# A minibinder for a Saprospiraceae NTPase

The target, an NTPase from a Saprospiraceae bacterium: MSRIIVITGPVQSGKTSILLHIFKDRKDVSGFLCPDVNGLRCFFDLNSKELLEFELPSKGNSLSLISIGKFSFRSDIFAKAKRMISQASDISSSFFIIDEIGKLELRGQGLEPELKIMLHERTSNINTLIVVVRDYLLDDVIKRYSLSDAVVIHIDDKDQILNFC

The starting minibinder, 83 residues long: SKEEEEERKEKVARYVRLLKYALAKGLEKGEISKETMEKLFKELDKIQKSGSWEELVEFFKKNSEYSKIFGQLGLIIEMLANN

The two are predicted to dock like this:
């Protein structure tokens, strides 16, 4: 059974940056991160080491987009992330990172249903699942995904994060 | 192969595009001068034309004083340079 670690903190509290720093030289990690480049959201596939633009202007773009507030995001990136989640049992690694669970998932969208299946079954070749959750959504995420037994670590507790990685 | 070279050139071009975006935002915030940004843009243009991942990594190392502007993009480039 995979162990679940929840990393939580405010928006822009460095959650993605600490994970990039911890795993920059590691080969035993899979999953994805969503780094920010001065306000432009990107997608980083930890399996292939591919960095993709995720947020795009909606005008003059032929790509299929999903609107979230005033931002438009590539639907093919959501599809890619869902495939990575559903195929995680085919991966042998110590860690799988999901950055991040948000309002879309709480509404049954975004990474759903693949995310709910992964977090409930926990039957994979992966020792540790790391999920990133903004602090104001933490209680709702714990309830929706039955994560009361997960280790919850606030971003300010860097030593505890390092201890589990 | 030609296919592998095209993929490498596209990868380098994506990173150049993102680095230029980050630098332009740094100028807006007053973190870099226009003269410096234009100098760095010219270097990045040469790297995009060559398609050289090694030159891109060297650009980042030479310009580490701007690591705050590069942010998480810099961490990713470091990660890939160690492979």
């Amino acid at each position: 059974m995979s162990r679940i670690i929840v990393i939580t903190g405010p928006v822009q509290s460095g959650k993605t940056s600490i994970l990039l720093h911890i795993f920059k030289d590691r080969k035993d990690v899979s999953g994805f991160l969503c780094p920010d480049v001065n306000g432009l959201r990107c997608f980083f596939d930890l399996n292939s080491k591919e960095l993709l633009e995720f947020e795009l202007p909606s005008k003059g773009n032929s790509l299929s987009l999903i609107s979230i507030g005033k931002f438009s995001f590539r639907s093919d990136i959501f599809a890619k992330a869902k495939r990575m989640i559903s195929q995680a049992s085919d991966i042998s690694s110590s860690f799988f990172i999901i950055d991040e669970i948000g309002k879309l998932e709480l509404r049954g969208q975004g990474l759903e249903p693949e995310l709910k299946i992964m977090l409930h079954e926990r039957t994979s070749n992966i020792n540790t699942l790391i999920v990133v959750v903004r602090d104001y959504l933490l209680d709702d995420v714990i309830k929706r995904y039955s994560l009361s037994d997960a280790v919850v670590i606030h971003i300010d507790d860097k030593d505890q994060i390092l201890n589990f990685c | 192969s030609k296919e592998e070279e095209e993929e490498r050139k596209e990868k380098v071009a994506r990173y150049v595009r993102l680095l230029k975006y980050a630098l332009a935002k740094g100028l807006e915030k007053g973190e870099i001068s226009k003269e410096t940004m234009e100098k760095l843009f010219k270097e990045l243009d040469k790297i995009q034309k060559s398609g050289s991942w090694e030159e891109l990594v060297e650009f980042f190392k030479k310009n580490s004083e701007y690591s705050k502007i590069f942010g998480q993009l810099g961490l990713i480039i470091e990660m890939l340079a160690n492979n």

The site spans a target helix bearing T16, S17, L20 and H21, a loop running through P35, D36, V37 and N38, and strands carrying C42, F44 and K49 to E53. The binder meets it mainly with helices 1 and 4.

All structures and binding effects here are predicted, not measured. Each design is built on and compared with the baseline, the best design so far.

## Binder helix 4

Q: What does L73N do to the binder's predicted affinity for the target?

A: It lowers it sharply. L73 rests against the target's V37, whereas the N73 design has no reliably modelled binding position. A polar amide is probably a poor substitute for leucine against a nonpolar valine. The baseline stays.

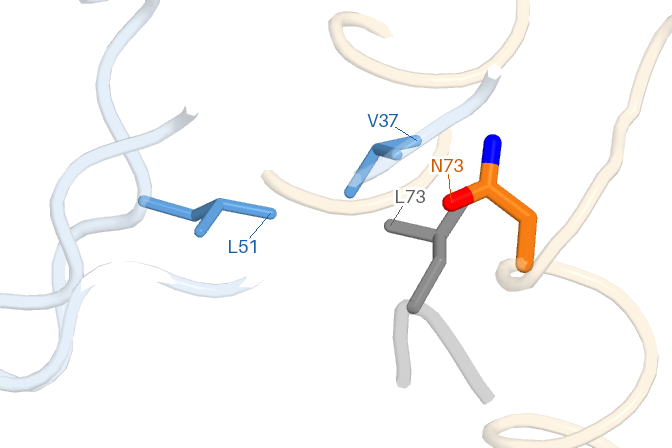
L73N near the target's V37 and L51, with the old side chain gray, the new one orange and target residues blue. Only one of the repeated predictions is pictured each time, with dashes for its possible hydrogen bonds; the text follows the consensus of the predictions, so the two can differ.

Q: How would L80E change the modelled interaction?

A: It likely wouldn't change it, so L80 stays. Both side chains lie against the target's K49. Glutamate could in principle pair with that lysine, but no salt bridge appears.

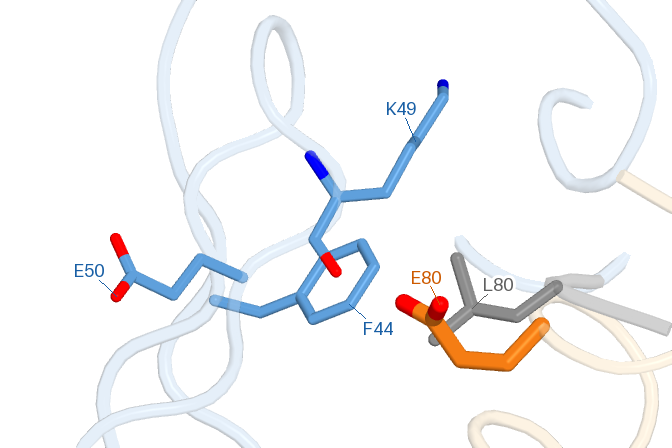
L80E beside the target's F44, K49 and E50.

## Binder helix 1

Q: Is binding predicted to be tighter or looser after Y21R?

A: Neither, really. Y21 touches the target's V37, N38 and L40. Arginine keeps only L40, but adds a salt bridge to E53 and a hydrogen bond to the backbone of E55. Nearby, the binder's E31 gains a hydrogen bond to the target's N38 while I69 loses one. Gains and losses seem to cancel, and Y21 stays.

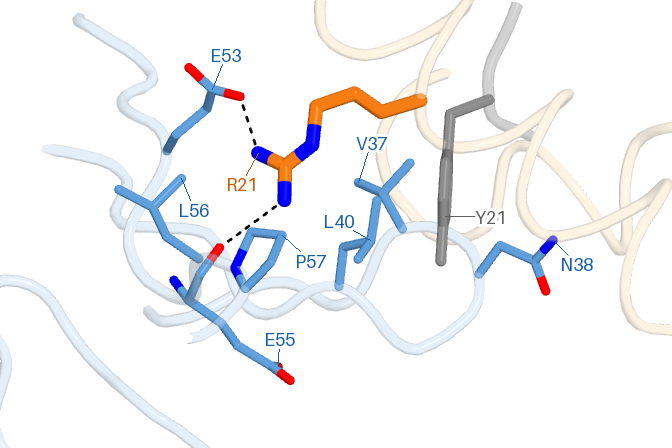
Y21R with the target's V37, N38, L40, E53 and E55.

Q: If I introduce K25H, does predicted binding go down?

A: Yes, it drops steeply. K25 lies along the target's N38, and with histidine the model finds no dependable arrangement of the complex. A short, rigid ring may be unable to follow the path of lysine's flexible chain. K25 stays.

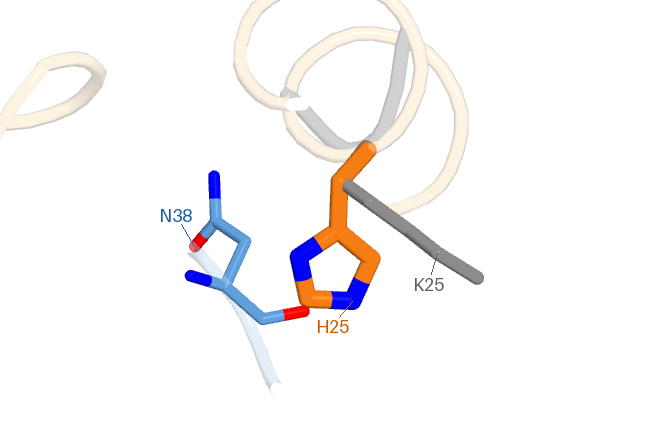
K25H, overlaid on the baseline's pose, beside the target's N38.

Q: Any predicted binding penalty from R14F?

A: Yes, a penalty. R14 hydrogen-bonds to the backbone of the target's L51 and touches L52. Phenylalanine contacts L51, L52 and E53 but cannot donate that bond, and the extra packing apparently fails to compensate. R14 stays.

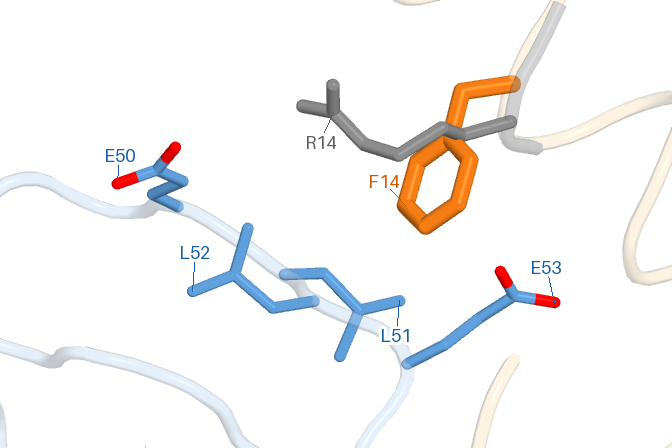
R14F along the target's E50, L51, L52 and E53.

## Helix 4 and the loop at binder position 31

Q: What does Q72E do to predicted affinity?

A: It raises it, and this design becomes the baseline. Q72 already touches the target's T16 and P35 and hydrogen-bonds to S17 and the backbone of D36. Glutamate keeps these contacts, packs against S17 and L20, and adds a hydrogen bond to the S17 backbone and a backbone-to-backbone bond with D36. The binder's I69 loses its bond to the target's N38, while Y21 reaches P57.

The target's T16 and S17 lie near the start of a helix, where backbone NH groups often lack partners. A carboxylate is a good acceptor for such groups, which may explain the gain.

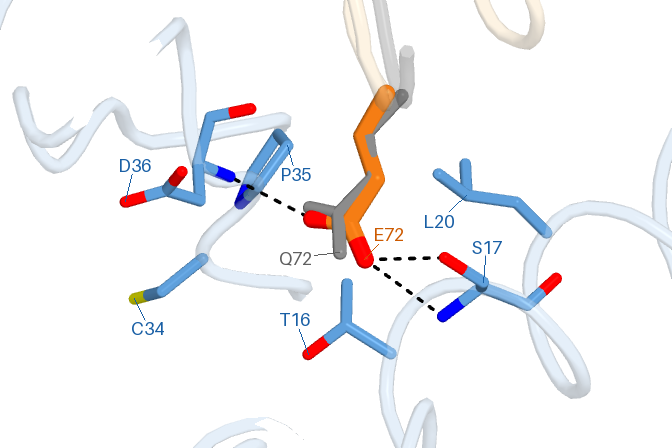
Q72E among the target's T16, S17, L20, P35 and D36.

Q: How would I76V change the modelled interaction?

A: It would probably make little difference, so I76 stays. Isoleucine sits in a hydrophobic patch formed by the target's L20, P35, F44 and L51. Valine, one carbon smaller, loses L51 but keeps the rest, which seems to be enough. The binder's L80 also picks up F44, and I69 regains its bond to N38.

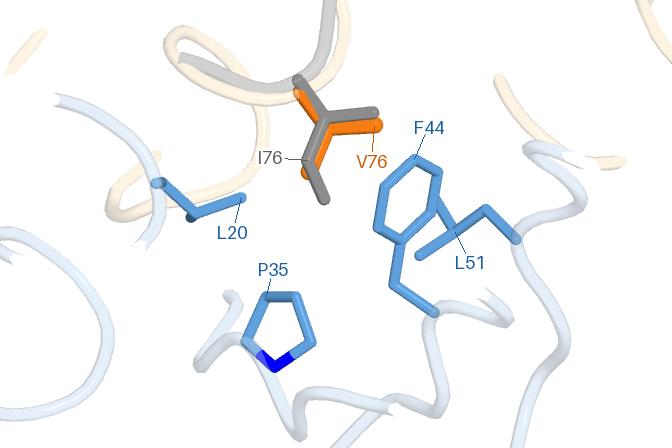
I76V against the target's L20, P35, F44 and L51.

Q: Tighter or looser predicted binding after E31Q?

A: Neither. This binder loop residue only grazes the target's N38 as glutamate or glutamine, so its charge appears to matter little. E31 stays.

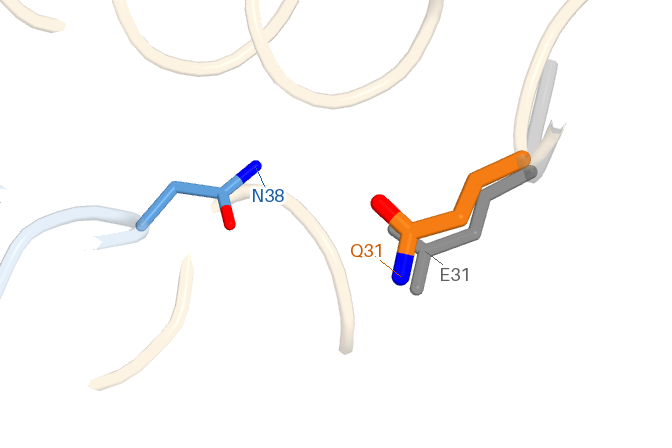
E31Q near the target's N38.

Q: If I introduce I76Q, does predicted binding go down?

A: Yes, by a lot, and the complex can no longer be modelled with confidence. Glutamine would put an amide where isoleucine meets the target's L20, P35, F44 and L51. Burying a polar group among side chains that cannot hydrogen-bond to it is probably costly. I76 stays.

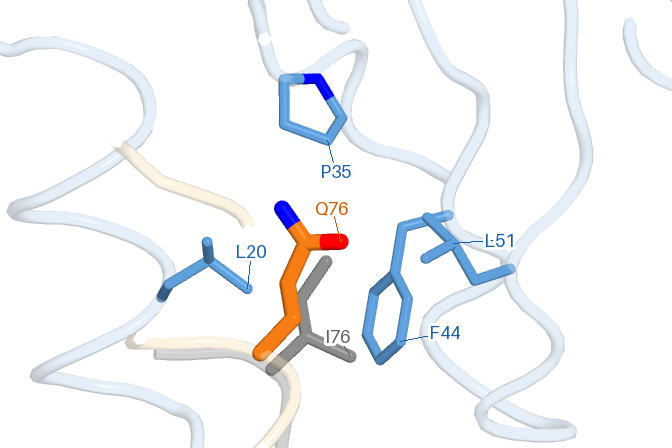
I76Q with the target's L20, P35, F44 and L51.

Q: Any predicted binding penalty from I76Y?

A: Yes, there is one. Tyrosine touches the same target residues as isoleucine, but the binder shifts. Its L18 loses the target's C42, and around the target's N38, K25 loses contact while a backbone hydrogen bond from F70 replaces the one from A22. The ring seems too bulky to fit without disturbing helix 1. The baseline keeps I76.

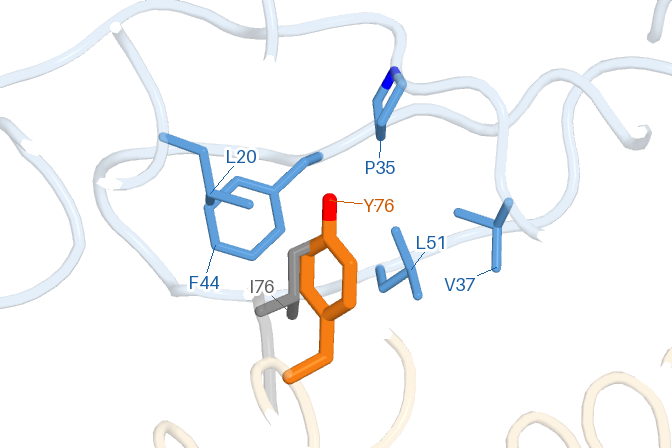
I76Y with the target's L20, P35, V37, F44 and L51.

## Both binder helices

Q: What does K25Q do to predicted affinity?

A: It lowers it, and K25 stays. Glutamine touches the target's N38 just as lysine does, so the contacts don't explain the loss. Since histidine also falls short, lysine's length or positive charge may matter.

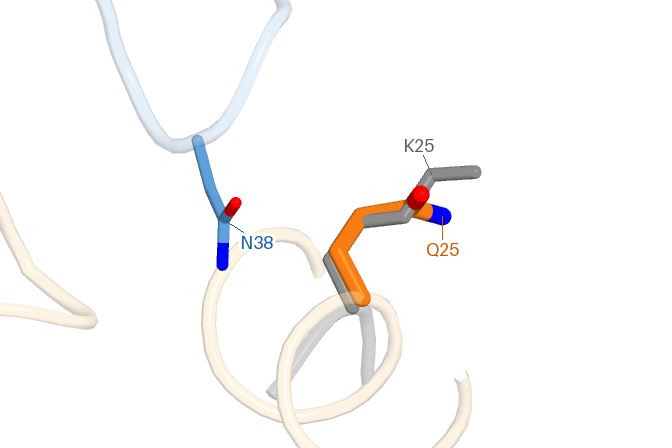
K25Q beside the target's N38.

Q: How would L18E, E72L and M79W together change the modelled interaction?

A: They would weaken it greatly, leaving no trustworthy placement of the binder. L18E puts a negative charge where leucine meets the target's C42, L51 and acidic E53. E72L removes the carboxylate that bonds to S17. M79W adds a large ring where methionine lies against K24 and F44. Any of these could hurt, but none is tested alone, and none is kept.

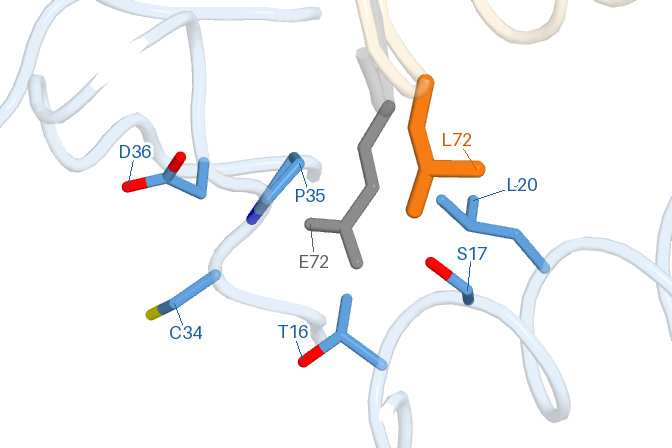
E72L, overlaid on the baseline's pose, with the target's T16, S17, L20, P35 and D36.

## Along helix 4

Q: Tighter or looser predicted binding after L75M?

A: Tighter, making this the new baseline. Leucine touches the target's S17 and L20, and methionine extends the contact to H21. Its longer, unbranched chain probably follows the target helix better. Elsewhere, the binder's R14 trades a salt bridge with the target's E50 for contact with E53.

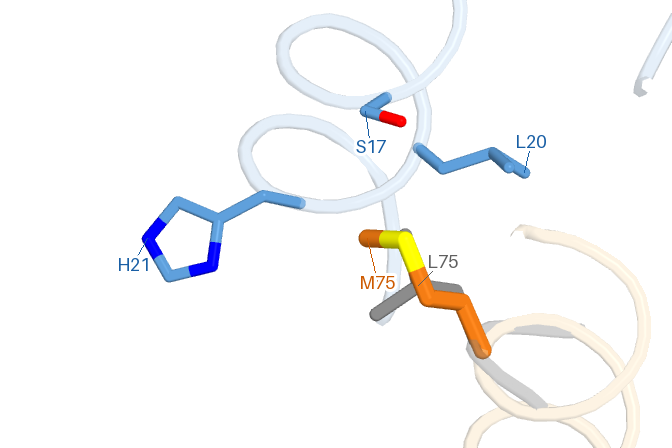
L75M along the target's S17, L20 and H21.

Q: If I introduce L80V, does predicted binding go down?

A: Yes, it drops. Leucine reaches the target's K49, while valine touches F44 instead. The binder's M79 picks up K49 and L46, and N82 bonds to D25, evidently without making up the loss. Since glutamate is tolerated here, reach may matter more than hydrophobicity, and valine is also less suited to helices. L80 stays.

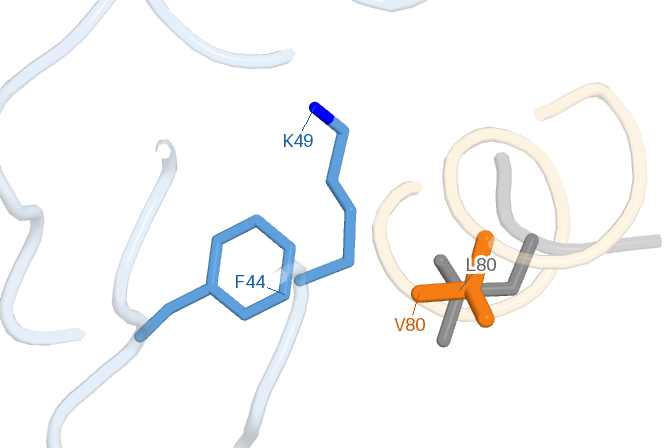
L80V near the target's F44 and K49.

Q: Any predicted binding penalty from E72Q?

A: Yes, so E72 stays. Restoring glutamine gives up the hydrogen bond to the target's S17 backbone, the backbone-to-backbone bond with D36, and packing against S17 and L20. The binder's M75 also loses H21. This reversal supports the preference for a carboxylate on a second baseline.

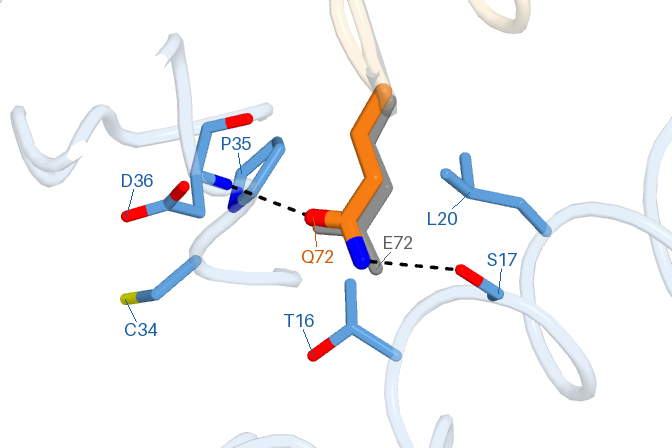
E72Q among the target's T16, S17, L20, P35 and D36.

## Helix 1 and the core of the site

Q: What does Y15P do to predicted affinity?

A: It lowers it. Tyrosine rests on the target's L51, which proline hardly reaches. The neighboring R14 loses its hydrogen bond to the L51 backbone, though it regains the E50 salt bridge. Proline lacks a backbone NH and may distort helix 1 as well as removing the ring's contact. Y15 stays.

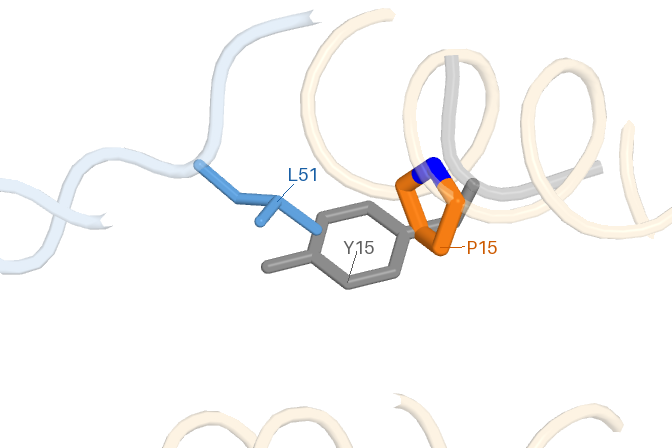
Y15P beside the target's L51.

Q: How would L19M, F70Y and I76V together change the modelled interaction?

A: They would strengthen it, and all three enter the baseline. Position 19, in helix 1, makes no lasting target contact with either side chain. In a binder loop, F70 skims the target's D36, and tyrosine also skims V37 and N38. V76 keeps the contacts with L20, P35 and F44. Meanwhile, the binder's I69 regains its backbone hydrogen bond to N38, E72 packs against D36, and R14 swaps its E53 contact for the E50 salt bridge.

A subtle improvement in fit is plausible, but no single change can take the credit. I76V alone is neutral on an earlier baseline, and the other two are never tested separately.

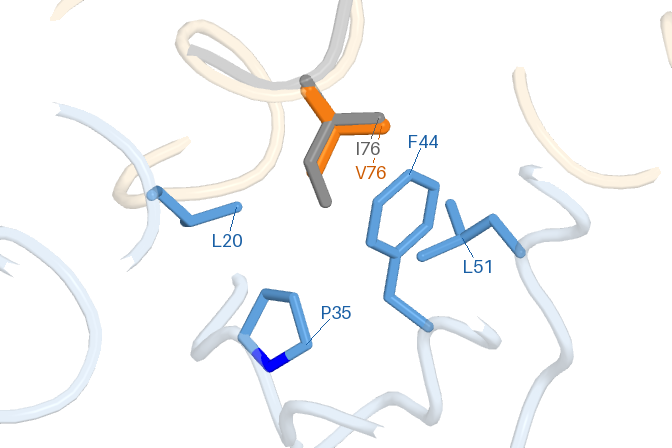
I76V with the target's L20, P35, F44 and L51.

Q: Tighter or looser predicted binding after R17A?

A: Much looser. The binder's R17 forms a salt bridge with the target's E53, while alanine holds no stable contact. R14 also loses its bond to the L51 backbone, suggesting that the charge pair helps hold helix 1 against this strand. R17 stays.

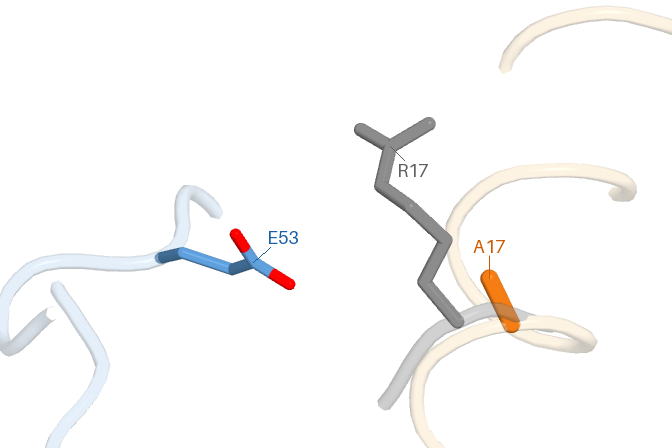
R17A opposite the target's E53.

## The whole interface

The best design carries L19M, F70Y, Q72E, L75M and I76V. It is predicted to bind far better than the starting design, with a confidently modelled interface.

Its sequence: SKEEEEERKEKVARYVRLMKYALAKGLEKGEISKETMEKLFKELDKIQKSGSWEELVEFFKKNSEYSKIYGELGMVIEMLANN

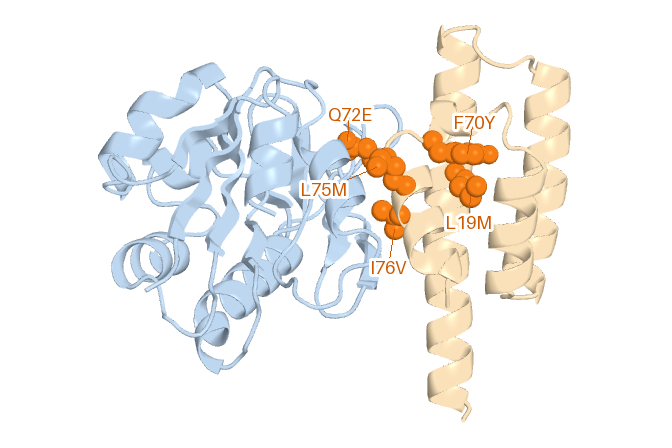
The final complex, with the target pale blue, the binder pale orange and side chains that differ from the start as orange spheres.

On binder helix 4, the predictions favor glutamate at 72, hydrogen-bonded to the target's S17 and D36, with nonpolar side chains around it. These are leucine at 73 against V37, methionine at 75 reaching H21, and valine or isoleucine at 76 against L20, P35 and F44. Position 80 accepts leucine or glutamate, both long enough to reach K49.

On helix 1, they favor arginine at 14 for the target's L51 backbone, tyrosine at 15 against L51, arginine at 17 paired with E53, and lysine at 25 beside N38. Binder position 21 tolerates tyrosine or arginine, and loop position 31 glutamate or glutamine.

The predictions argue against polar amides at 73 or 76, a bulky ring at 76, valine at 80 and proline at 15, and against giving up the charged side chains at 14, 17, 25 and 72.